Reading the interface of a minibinder against CMP-N,N'-diacetyllegionaminic acid synthase

A site that mixes greasy side chains with charges and exposed loop backbone poses a chemical problem: a binder must shield the nonpolar parts from water without leaving polar groups stranded. Here that site belongs to CMP-N,N'-diacetyllegionaminic acid synthase from Paenibacillus, and an 86-residue minibinder meets it with two helices.

Target sequence: MNILITVCGRRGSKGVKNKIVRTMNGYPLALYTFSIIDLLKKKSTDHIDVAVNTDSHELAQFSKVIQESIIVERDESLTGDYVSKFDVIKDTYVRVKELTAINYDMVVDLDITSPLRTLIDLQNVIEAKQNDSEMDVIFTVVKSRRSPYFNMVEEDGGSVRLINKSRYTARQQTPQSFDMNASIYAYSPYFLEHTNYLFDGKCGIVEMKDTLVLDIDSEEDFEWVEYIHKKIIEEDQGHKDIYSNINVMLHRNISLESGG

Starting binder: GPSFDVSFGGKSQRMNPEELKDFRQELKNAAMVNMVQISNDPSLSPATKAEAIRLLTKMLAALKQNDFDTADDFANQVEDVLKAAQ

The two are predicted to dock like this:
Amino acid sequence: MNILITVCGRRGSKGVKNKIVRTMNGYPLALYTFSIIDLLKKKSTDHIDVAVNTDSHELAQFSKVIQESIIVERDESLTGDYVSKFDVIKDTYVRVKELTAINYDMVVDLDITSPLRTLIDLQNVIEAKQNDSEMDVIFTVVKSRRSPYFNMVEEDGGSVRLINKSRYTARQQTPQSFDMNASIYAYSPYFLEHTNYLFDGKCGIVEMKDTLVLDIDSEEDFEWVEYIHKKIIEEDQGHKDIYSNINVMLHRNISLESGG
Amino acid sequence: GPSFDVSFGGKSQRMNPEELKDFRQELKNAAMVNMVQISNDPSLSPATKAEAIRLLTKMLAALKQNDFDTADDFANQVEDVLKAAQ
């Protein structure tokens, strides 16, 4: 297969200053995403291109740990706080397709701010998308600890109501709910070319392990992710491999000739 | 609250704990950016790359310990190594 991996990041962010290059356990957050990409490229027989859509000089420089990564300068119209991830991924794909002239079979986006994932998680998403051509997109989820049918409420003019009207008395009686963790998305290229909204397509899911933090939106979230990461690399080889590979990437392309 | 006198790059500043944390993180990121740039620079010999990256690794270790004076010394040594390669 021809796979395009997209990594999207901008200079500004809400909640956590310069989040995409902020250090988690000794390394900029972005390097965790580049590490999983590097590991995938080493093990996969597919043709994999990597495109980074950014206006961050630091992110563009860190992307060079991946050989032959493509820098797509973030279009000015796509720098706003309310620009959808879908629009940025679509722009990245269209511009890279024109540049490379490659007919990609799949576009896979990895979110820098949801770093607690493993190579197996990424491989599962790619395999699920490959095996189910009817899905326009497959993305990662965790099982929800709450249900819109049981214990999630919304404001209603000074009072609250269940998000979805129902009379269930226990959460296990409700339709299974999932939280989107914003970590990995696999798109059909045709879907990206011809639609403007994620949920206009047929959506499939791949379940990931619940790490108790879905994404990083605040300083507190960042502190919890860093704490959880320190624990998880002691107990899970998949996370440890990603962490260890960052050092490998930073020292790649150096060698000493034998004295001689 | 507590404050720290930090000397780096020929400048001295007094910092609170949050400013110190931010500054340390900026220097760590800069060191890692330099490692990436140096390792990919085709004009540098493998020996020059290896020495510069070794020094940057020591700079990162010093920053982990909040030893800004030692970190500054390693940063200057990196600069000297790169200058000598020109």

Every structure and effect on binding below is a computed estimate, and nothing has been measured. Each mutant is compared with the working design, the best one so far.

Q: Binder I53, in helix 2, rests against target H251 and I254. With I53F, is predicted binding tightened or loosened?

A: Tightened greatly, by the look of the model. F53 keeps both partners and adds target L250, so the broader ring probably covers more nonpolar surface. I53F joins the working design.

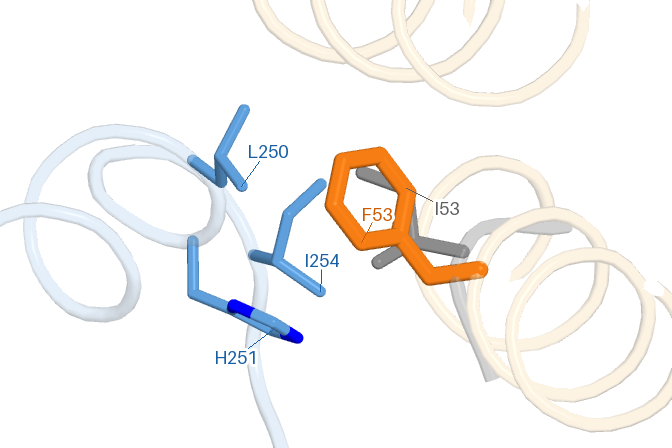
I53F beside target L250, H251 and I254, with the old side chain gray, the new one orange and target residues blue. Dashes in these pictures mark polar contacts in a single prediction; only those that persist from model to model count as bonds in the text.

Q: Binder A50, also in helix 2, only grazes target I254 and S255. Would you say A50V hurts or helps binding?

A: It is predicted to hurt badly. No reliable bound arrangement emerges, so there are no contacts to explain why. Perhaps branched valine needs more room than this spot offers. A50 stays.

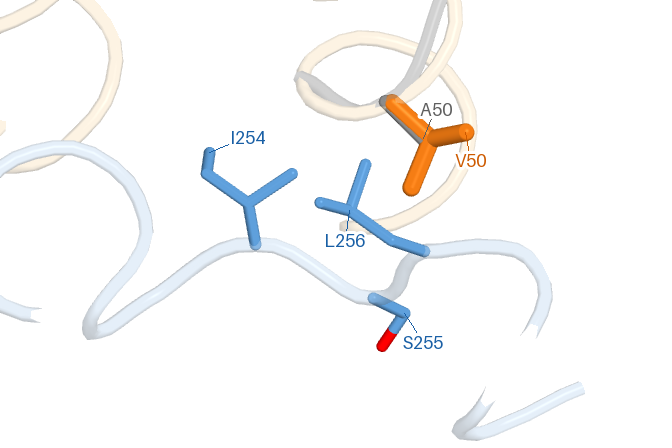
A50V, laid onto the earlier design's pose, with target I254, S255 and L256.

Q: Binder K49, in helix 2, lies against target I254. Is K49Q expected to enhance or reduce affinity?

A: It is expected to reduce it. Glutamine still leans on I254, so the contacts leave the loss unexplained. Lysine's charge or longer hydrocarbon stem may matter, and it stays.

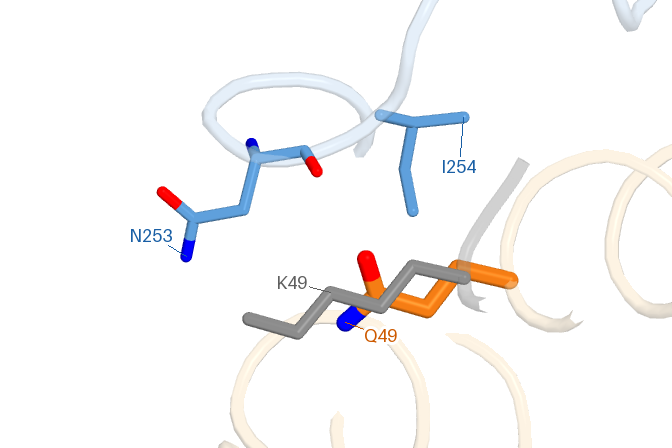
K49Q with target N253 and I254.

Q: If that lysine against target I254 is instead shortened by K49A, does the binder hold on more firmly?

A: No, far less firmly in the prediction. Alanine hardly reaches I254. Binder V36 gains contact with target F62 and binder S39 bonds to the target's L250 backbone, while binder Q25 loses its hydrogen bond to the target's T23 backbone. Lost reach is a likely cause, and the change is dropped.

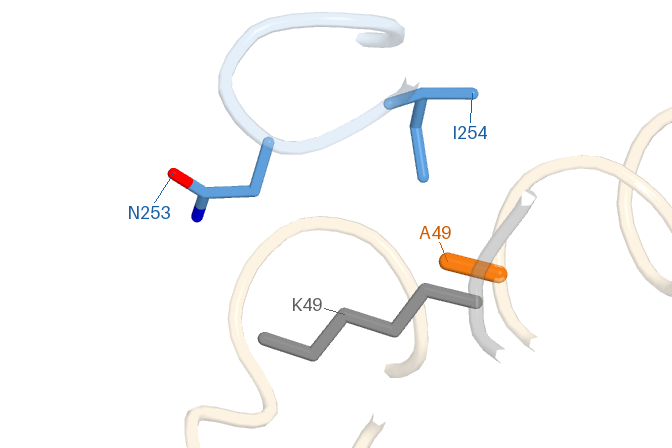
K49A with target N253 and I254.

Q: Does K49Y, which trades the same lysine beside target I254 for an aromatic residue, weaken or strengthen binding?

A: It weakens predicted binding sharply, and the binder cannot be placed with confidence. A rigid ring may fit poorly where a flexible chain can bend. K49 remains.

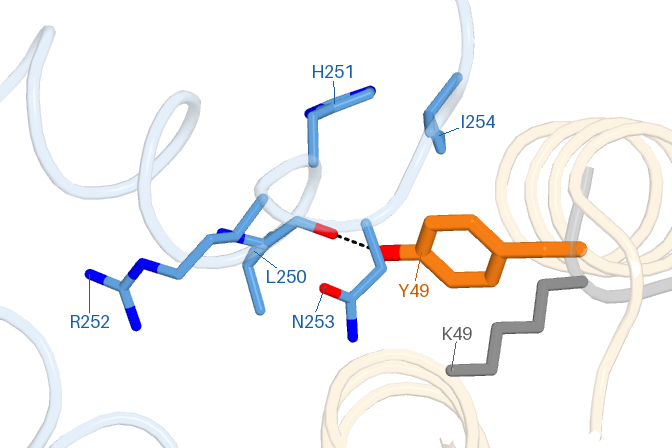
K49Y with target residues L250 through I254.

Q: Binder V33, in helix 1, nestles against target Q61 and F62. With V33Y, is binding tightened or loosened?

A: Much loosened, according to the model, which finds no convincing complex. Tyrosine is plausibly too large for the space, so valine is kept.

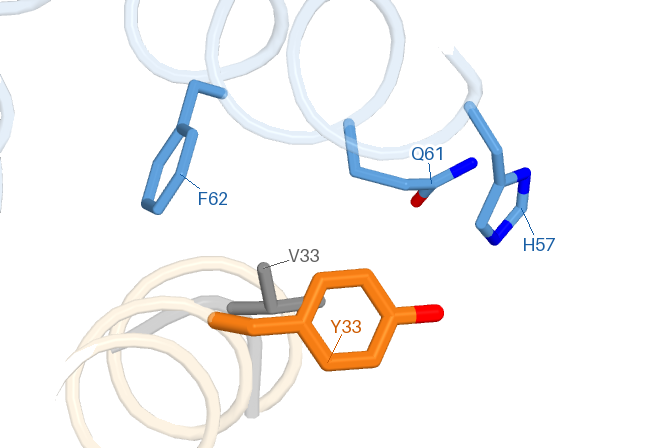
V33Y with target H57, Q61 and F62.

Q: Binder Q37, a turn further along helix 1, hydrogen-bonds to target Q61. Does Q37R hurt or help?

A: It hurts predicted binding. Arginine merely brushes Q61 and the hydrogen bond disappears, suggesting that glutamine's length and amide suit this partner better. Q37 stays.

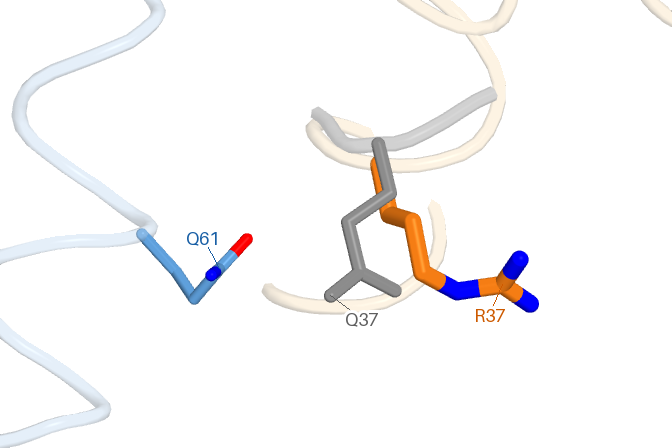
Q37R with target Q61.

Q: V33T puts a hydroxyl in place of a methyl on the binder valine touching target Q61 and F62. Should we expect higher or lower affinity?

A: Lower affinity is expected. Threonine keeps F62 but lets go of Q61. Among other shifts, binder K21 gains a salt bridge to target E223 and binder Q25 loses its hold on target T23. Since threonine is about valine's size, the position seems to prefer a nonpolar group as well as a small one. V33 stays.

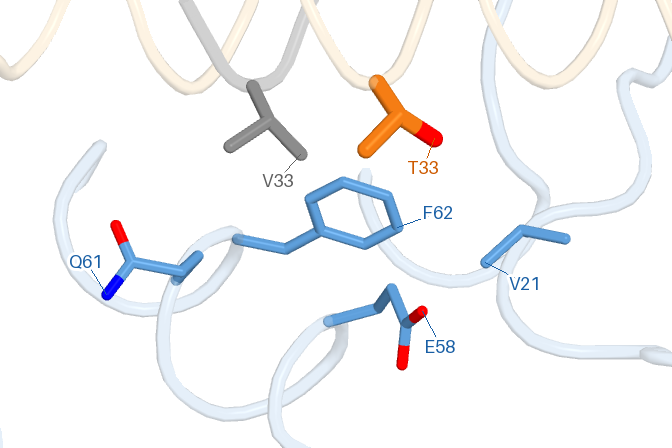
V33T with target V21, E58, Q61 and F62.

Q: Binder N29, in helix 1, hydrogen-bonds to target E58 and the backbone of target V21. Would the binder grip more firmly with N29F?

A: No, the computed grip is far weaker, with no dependable placement on the target. Phenylalanine cannot make those bonds, and its ring may crowd the site. The change is set aside.

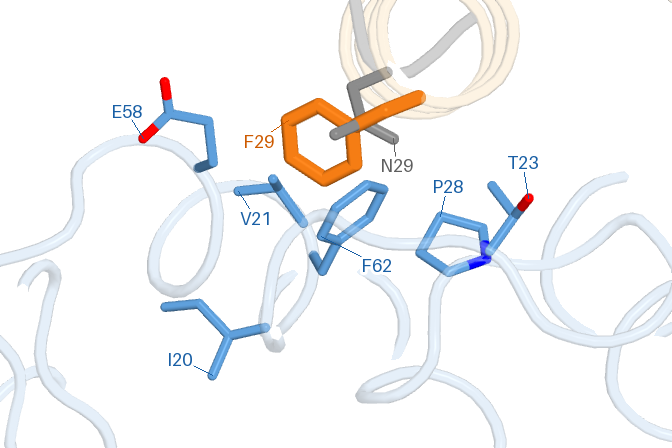
N29F with target V21, T23, P28, E58 and F62.

Q: Binder M32, in helix 1, sits against target Y27, P28 and F62. Does M32F weaken or strengthen binding?

A: It strengthens modelled binding. F32 keeps those neighbors and reaches target L250, probably because a flat ring fills this aromatic, nonpolar patch well. Binder K28 also meets target T23, though binder N29 loses its bond to the target's V21 backbone. M32F is carried forward.

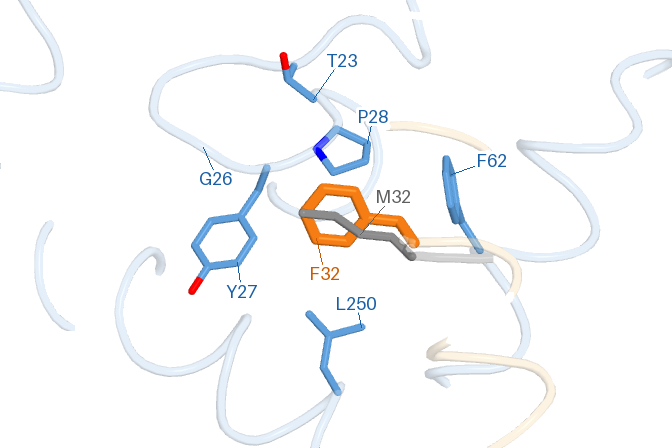
M32F with target Y27, P28, F62 and L250.

Q: Binder K49 still lies along target I254. With K49R, is binding tightened or loosened?

A: Seemingly neither, as predicted binding is about the same. Arginine trades the contact with I254 for a hydrogen bond to the backbone of target N253. It may be tolerated because, like lysine, it is long, flexible and positive. The working design keeps K49.

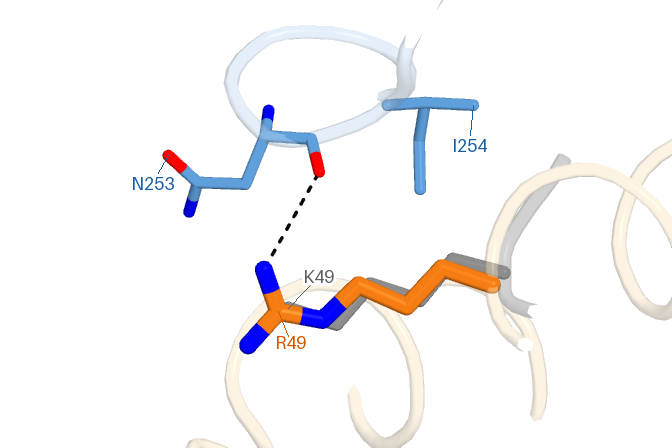
K49R with target N253 and I254.

Q: In the working design, binder N29 now simply touches target V21. Would you say N29I hurts or helps binding?

A: It helps, as far as the prediction goes. I29 contacts target V21, E58 and F62, although binder Q25 no longer presses against target T23. With asparagine's hydrogen bonds already gone, a nonpolar replacement probably costs little. Isoleucine is also smaller than phenylalanine, but the N29F mutant lacks M32F, so size may not be the whole difference. N29I is kept.

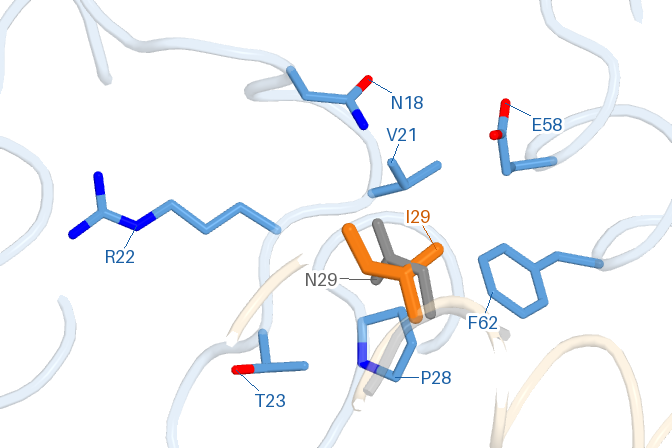
N29I with target V21, E58 and F62 among the surrounding residues.

Q: Binder F32 spans target Y27, P28, F62 and L250. Is F32I expected to enhance or reduce affinity?

A: It is expected to reduce it greatly. Isoleucine touches target L250 and I254 but gives up Y27, P28 and F62. Binder K28 also parts from target T23, and binder I29 from target F62. Greasiness alone seems insufficient without the reach of methionine or phenylalanine. F32 stays.

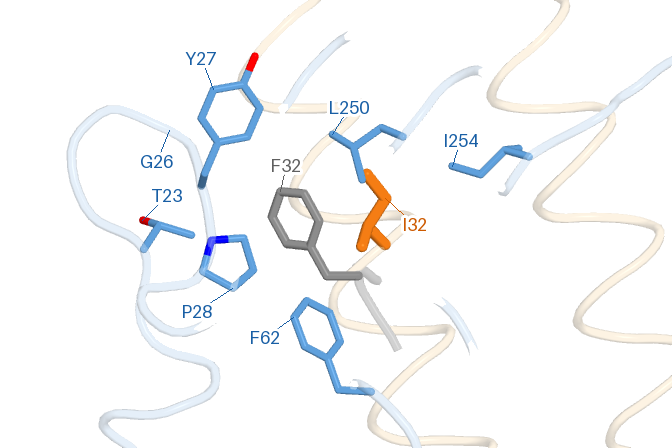
F32I with target Y27, P28, F62, L250 and I254.

Q: Binder D22, in helix 1, forms a salt bridge with target K17. Would D22L give a firmer hold?

A: No, the predicted hold is far weaker, and no trustworthy complex results. Leucine cannot pair with lysine's positive charge, which is the likely cost. D22 is retained.

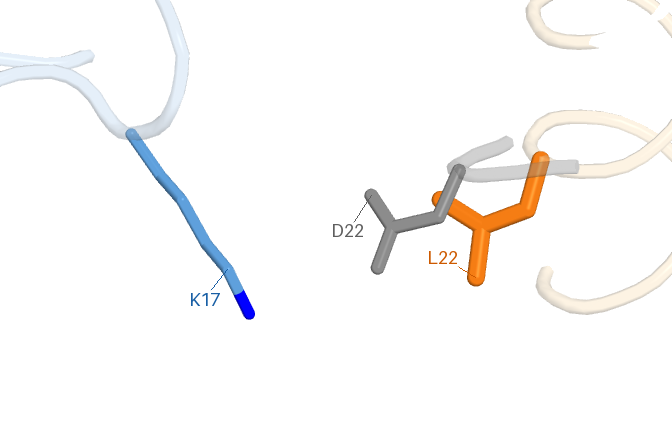
D22L with target K17.

The best design overall carries I53F, M32F and N29I, and is predicted to bind far better than the start.

Final binder: GPSFDVSFGGKSQRMNPEELKDFRQELKIAAFVNMVQISNDPSLSPATKAEAFRLLTKMLAALKQNDFDTADDFANQVEDVLKAAQ

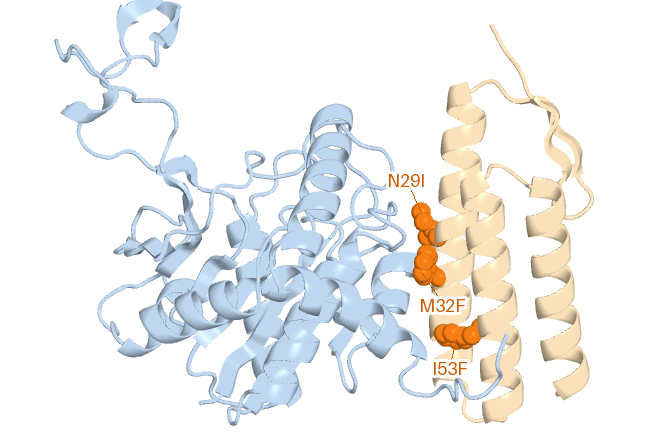
The whole final complex, with the target pale blue, the binder pale orange and the side chains that differ from the start as orange spheres.

For this target, the predictions favor a closely fitted nonpolar center. Phenylalanine at binder position 32 covers target Y27, P28, F62 and L250, and another at 53 covers target L250, H251 and I254. Beside target F62, compact aliphatic residues do best: isoleucine at binder position 29 and valine at 33.

Around that center, the predictions favor matched polar partners: binder D22 for target K17, and binder Q37 for target Q61. Binder position 49 appears to want a long, flexible, positive side chain. The predictions disfavor aromatic rings at binder positions 29, 33 and 49, branched replacements at 32 and 50, a hydroxyl at 33, and shortening at 49.